# Varying a minibinder against a NO VEIN domain protein

The target is Protein NO VEIN C-terminal domain-containing protein, from Pseudomonadaceae.

Target sequence: MNTTQWLDLFGRAFHDMEKSLEQVLQLSSCREHWIQAQISLHAWFNDELEIWTDLPIGDRRKADLYALSEDGKPSMVAEVKCLGDISYAKCLDGDWSVRADVERLNAFECPTRLFILVIAKGERETNTGRRLREDEWVAGRECITVDLEFALVRMWAL

Starting binder sequence: MTYYRQHLVDILIGKARQLGNDEALKRLNDLQKALADFEKENGGMVDVFDATPEQMQFFERIYGQIMEVVEMVKATIKEQAAAV

Predicted structure:
């Protein structure tokens, strides 16, 4: 599968989870793991593809989502970040920040590297989304947006 | 590691109930208990980076058993789709 095909799969997965995602985004923890599990099961049921989650990649790093091609070579790696009511500053700095996720992802040798941001709809989504679009590390990169009833999902190919 | 497996099992339980697959539900309930027992025996969630070989073997075994249930659920979906 190429990058466009992976983006299409993830888009379909997010549309399929739309109703459940409303409730999950109200949780204070474990939202990202639930989203990862939903994507993995969507791929197994609808596309006959195995996506591994929480896979160690060495040097105490993990990939949120990882897939191999039929010949056993890396095909896709993705990181999922879920933003709620936390401040923009906390979103950019620290061990669990958007920037940290993108840096881990860029260190992965893979044809398709996706950064996926799930934002609950509200005033904070507007400010966080604007600032992320203006950040140097995503400026000028292709971005696909999935506009759901209760969330905005933005996906960058890095 | 164990949070992901817990979510897979919970999501699959919902699907198996919706489809009425009692065998899958029984296996999923057993898996849910095994994951809960593992967490209790190990004093909480085990980070994959700190896992012993025995704990990693448990994670791999549980993943395989979840995949078996995924195939059971897929077969039921195909059967119900063919009846339409």

All structures and binding changes described here are computational predictions, not experimental observations.

## Trial 1

What does L12M, in the binder's first helix, do?

Result: Affinity is expected to stay about the same, so the starting design remains the parent sequence. Methionine lies against target Leu41 and Phe45 as leucine does, suggesting that either side chain suits this hydrophobic patch.

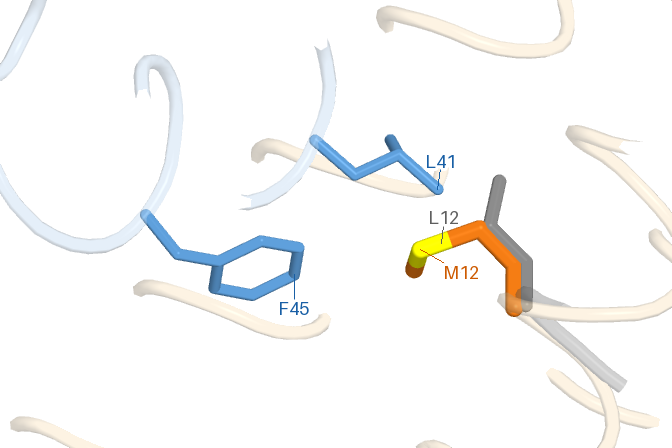
L12M beside target Leu41 and Phe45, with the old side chain gray, the new one orange and target residues blue. The close-ups each come from a single predicted structure, whose polar contacts are dashed; some don't hold up in repeat predictions, and the text doesn't count them.

## Trial 2

How does Y63F+M67I, in the third helix, fare?

Result: The pair is expected to reduce affinity greatly and is dropped. In the parent sequence, both residues touch target Trp44, and Tyr63 hydrogen-bonds to target Glu50. The variant cannot be placed reliably on the target, so its contacts cannot explain the loss.

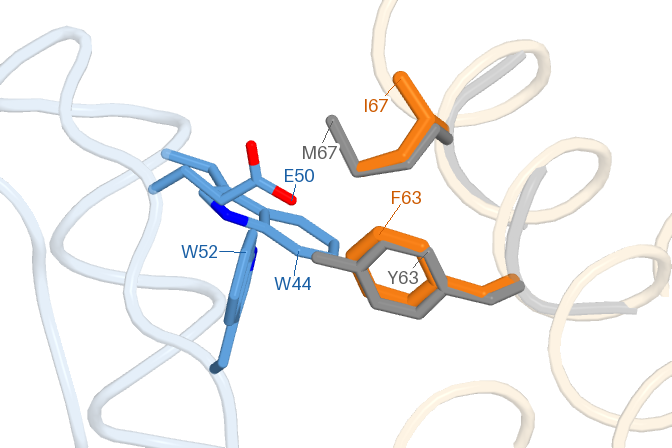
Y63F+M67I laid onto the parent sequence's pose, near target Trp44, Glu50 and Trp52.

## Trial 3

What if F49S+Y63Q replaces two aromatic residues?

Result: This is expected to enhance affinity, and both changes enter the parent sequence. In the binder's loop, Ser49 gives up phenylalanine's contacts with target Arg60, Arg61 and Lys62. Gln63 trades target Trp44 and Glu50 for Trp52, which binder Met67 now also reaches. That new packing may outweigh the losses, though neither change is tested alone.

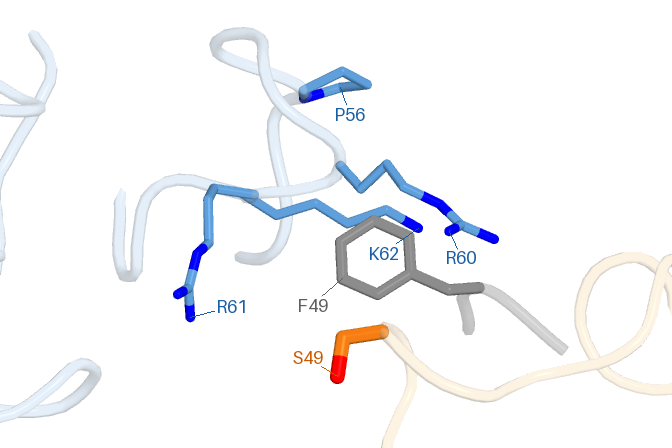
F49S beside target Pro56, Arg60, Arg61 and Lys62.

## Trial 4

What follows from H7A in the first helix?

Result: Alanine is expected to enhance affinity greatly and is carried forward. His7 touches target His33 and Trp34, whereas Ala7 keeps only Trp34, and binder Met45 now meets His33. A methyl group may fit against this target helix more easily than a bulky, polar ring.

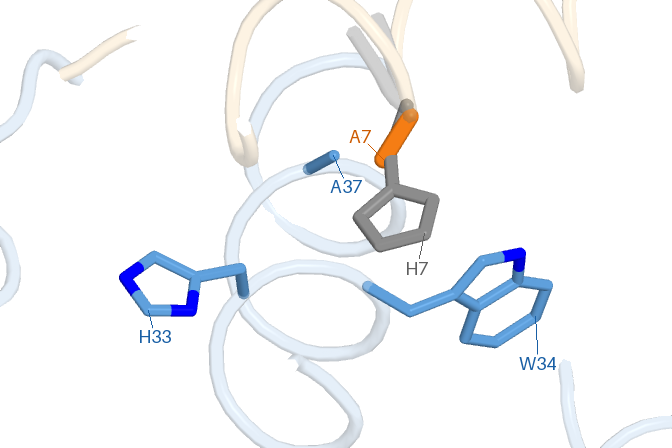
H7A beside target His33, Trp34 and Ala37.

## Trial 5

What is the effect of Y4L+D50S, in the first helix and loop?

Result: A large reduction in affinity is expected, and the parent sequence stands. Leu4 still sits against target Gln36, Ala37 and Thr53 but lacks tyrosine's hydrogen bond to target Ser40. Ser50 loses aspartate's salt bridge to target Arg60. Either loss could matter, and a new salt bridge from binder Arg5 to target Asp54 apparently cannot compensate.

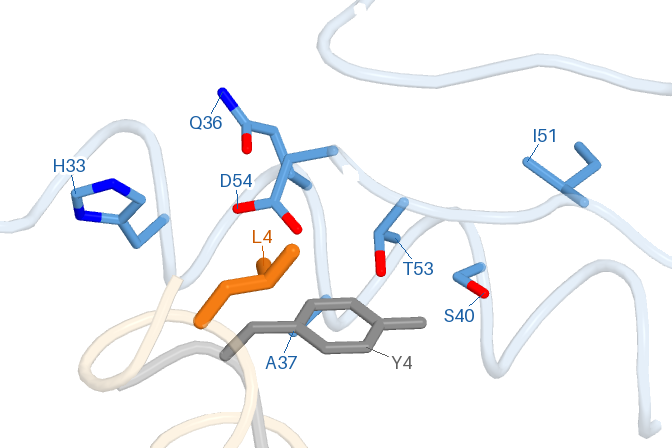
Y4L among target residues including Gln36, Ala37, Ser40 and Thr53.

## Trial 6

How does the third helix respond to M67K?

Result: The change is expected to reduce affinity and is set aside. Met67 rests against target Trp44 and Trp52. Lysine keeps Trp52 and forms a salt bridge with target Glu50, but both it and binder Leu8 lose Trp44. Nonpolar cover for that ring seems worth more than the charge pair.

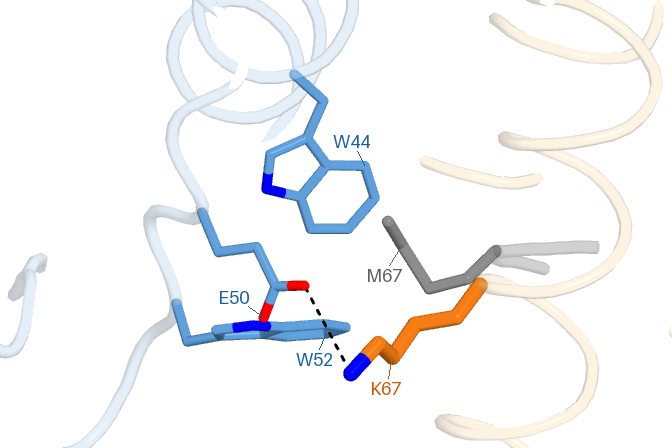
M67K beside target Trp44, Glu50 and Trp52.

## Trial 7

What happens when M45D+Q63K introduces two charges?

Result: No appreciable shift in affinity is expected, so the parent sequence is retained. In the loop, Asp45 largely loses methionine's contact with target His33. Lys63 lies against target Trp52 as glutamine does, plausibly because both offer methylene groups to the ring.

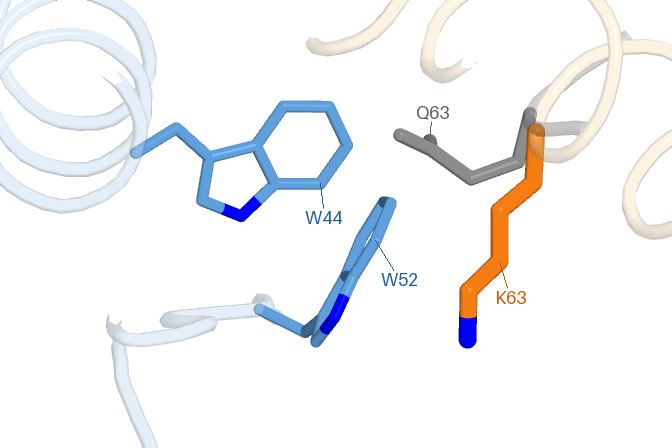
Q63K beside target Trp44 and Trp52.

## Trial 8

What does S49F+V73L, in the loop and third helix, do?

Result: Enhanced affinity is expected, making this the new parent sequence. Ser49 only grazes target Arg60, while the restored phenylalanine contacts target Pro56, Arg60, Arg61 and Lys62, probably using their hydrocarbon portions. Leu73 meets target Phe45 as valine does, with a larger side chain. Either change, or both, could supply the gain.

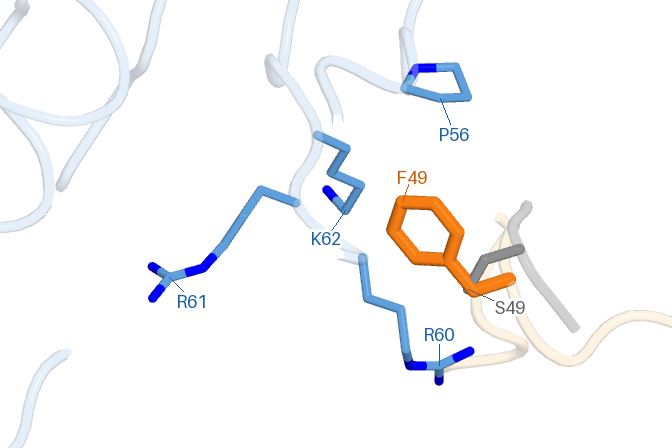
S49F beside target Pro56, Arg60, Arg61 and Lys62.

## Trial 9

How does F49S+M67K compare with the parent sequence?

Result: It is expected to reduce affinity sharply and is discarded. Ser49 loses the ring's packing, and Lys67 again exchanges target Trp44 for a salt bridge to Glu50. The drop exceeds that of M67K alone in Trial 6, suggesting that binder Phe49 contributes, although the parent sequences differ.

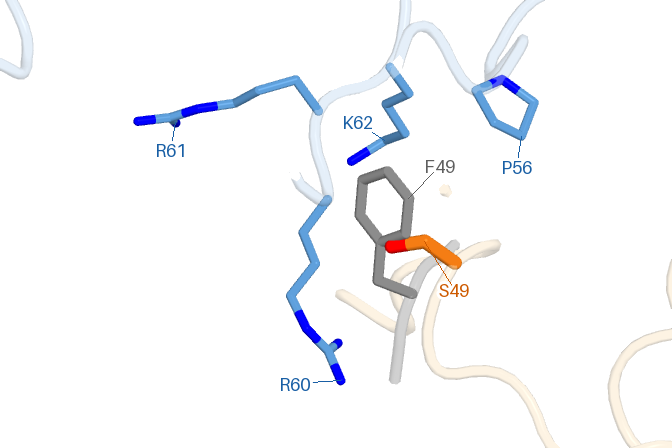
F49S near target Pro56, Arg60, Arg61 and Lys62.

## Trial 10

What comes of Y3G, early in the first helix?

Result: Glycine is expected to reduce affinity, so Tyr3 stays. Tyrosine lies against target Cys30 and His33, whereas glycine scarcely reaches His33. Lost packing is a likely cause, and glycine's flexibility may also loosen the helix.

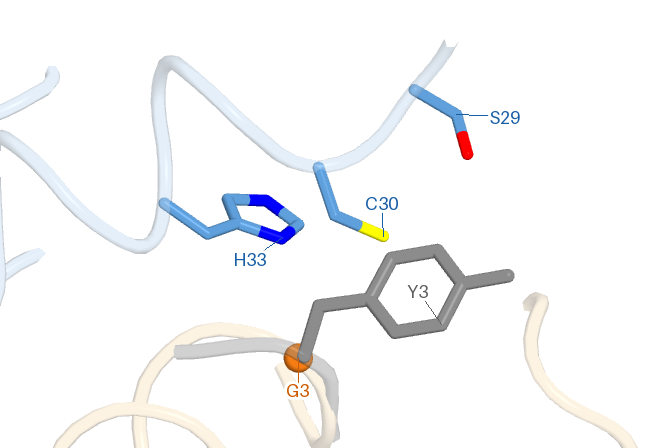
Y3G beside target Ser29, Cys30 and His33.

## Trial 11

Where does D50P+Q63K leave the binder?

Result: Reduced affinity is expected, and neither change is kept. Pro50 cannot form the salt bridge to target Arg60, while Lys63 maintains contact with target Trp52. Since Q63K is tolerated in Trial 7, proline is the likelier cause, through lost charge or a constrained loop.

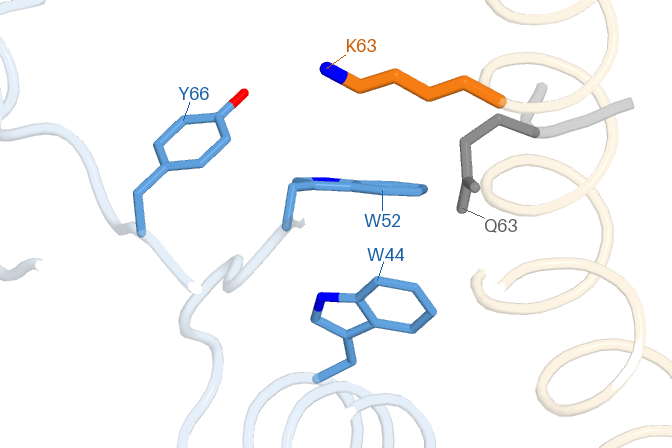
Q63K beside target Trp44, Trp52 and Tyr66.

## Trial 12

What is the outcome of Y3D+D50Q?

Result: Together they are expected to reduce affinity, leaving the parent sequence in place. The short, charged Asp3 loses target Cys30 and nearly loses His33, and neutral Gln50 only brushes target Arg60. The costs of lost packing and the lost salt bridge cannot be separated here.

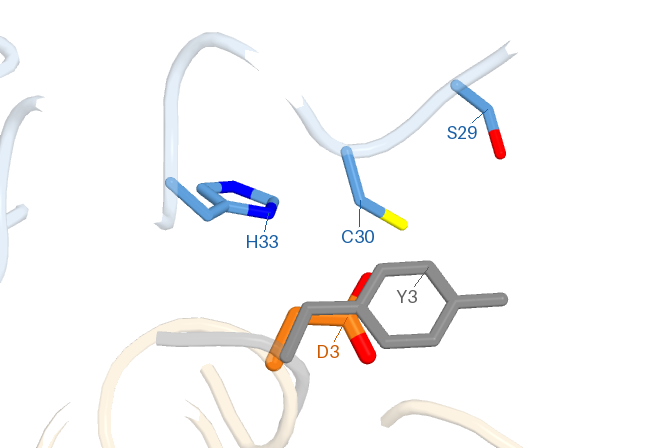
Y3D beside target Ser29, Cys30 and His33.

## Trial 13

What if F49D+L73K puts charges in the loop and third helix?

Result: A steep reduction in affinity is expected, and the pair is rejected. In the parent sequence, Phe49 lies against target Pro56 and Arg60 through Lys62, and Leu73 against target Phe45. Charges may suit such packing poorly, but without a dependable model of the bound variant this remains conjecture.

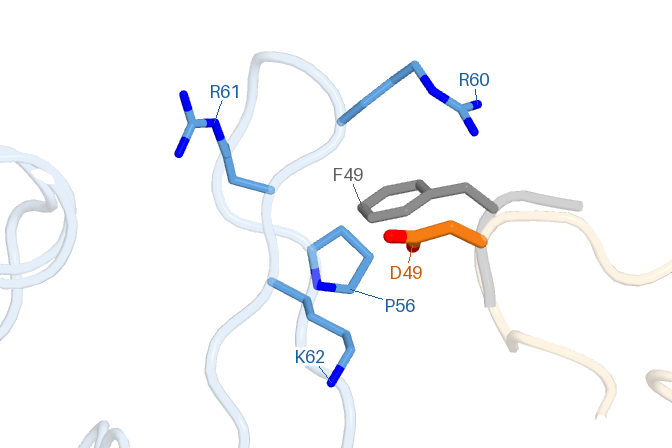
F49D laid onto the parent sequence's pose, near target Pro56, Arg60, Arg61 and Lys62.

## Trial 14

How does Y4S fare on its own?

Result: Serine is expected to reduce affinity greatly, so Tyr4 remains. Tyrosine spans target His33, Gln36, Ala37, Ser40 and Thr53 and hydrogen-bonds to Ser40. Serine reaches only Thr53, although it forms a hydrogen bond there. Together with Trial 5, this suggests that the site favors a large ring with a hydroxyl at its tip.

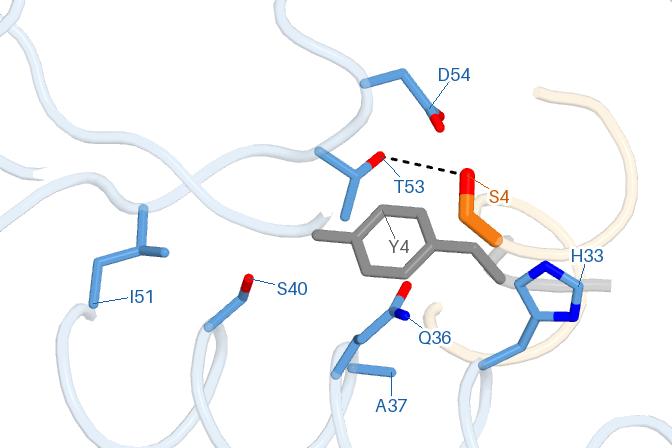
Y4S among target residues including His33, Gln36, Ala37, Ser40 and Thr53.

## Trial 15

What does Y3Q do?

Result: Essentially unchanged affinity is expected, and the parent sequence is kept. Glutamine preserves tyrosine's contacts with target Cys30 and His33 and adds a hydrogen bond to His33. Set beside glycine and aspartate, it suggests that reach matters more here than aromaticity.

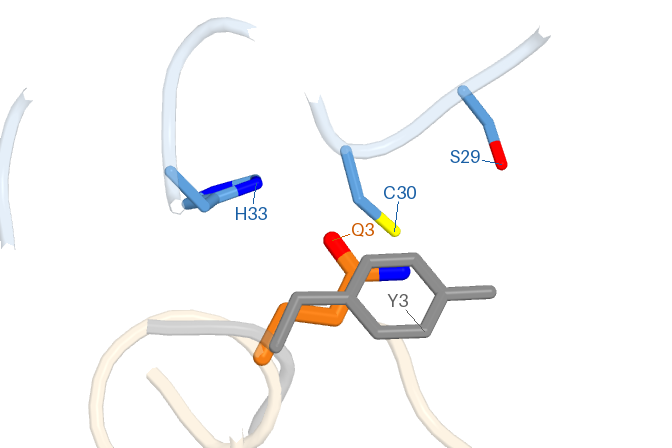
Y3Q beside target Ser29, Cys30 and His33.

## Trial 16

What is the effect of M45D alone?

Result: The change is expected to leave affinity about level and is not adopted. As in Trial 7, aspartate retains little of methionine's contact with target His33, so that contact appears dispensable.

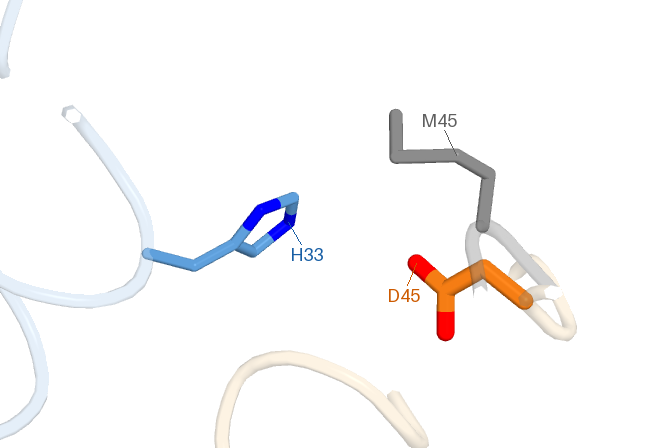
M45D beside target His33.

## The best design and what the target favors

The best design comes from Trial 8 and carries H7A+Y63Q+V73L, with Phe49 restored. These changes together are expected to enhance affinity greatly over the start, and the interface is modelled with confidence.

Final sequence: MTYYRQALVDILIGKARQLGNDEALKRLNDLQKALADFEKENGGMVDVFDATPEQMQFFERIQGQIMEVVEMLKATIKEQAAAV

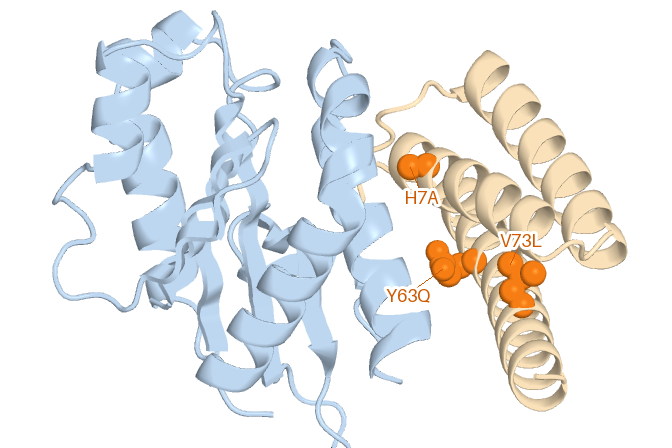
The final complex, with the target pale blue, the binder pale orange and the side chains changed by H7A+Y63Q+V73L as orange spheres.

In the binder's first helix, the predictions favor tyrosine at position 4 reaching target Ser40, a small residue at 7 against target Trp34, and tyrosine or glutamine at 3. Leucine and methionine serve equally at 12. In the loop, they favor Phe49 and Asp50 around target Arg60, though that evidence comes from paired changes.

In the third helix, they favor Met67 across target Trp44 and Trp52. Paired changes also point to glutamine or lysine at 63 beside target Trp52, and a nonpolar residue at 73 against target Phe45. They argue against shrinking binder Tyr4, placing glycine or aspartate at 3, removing the charge at 50, or trading hydrophobic packing at 67 for a salt bridge.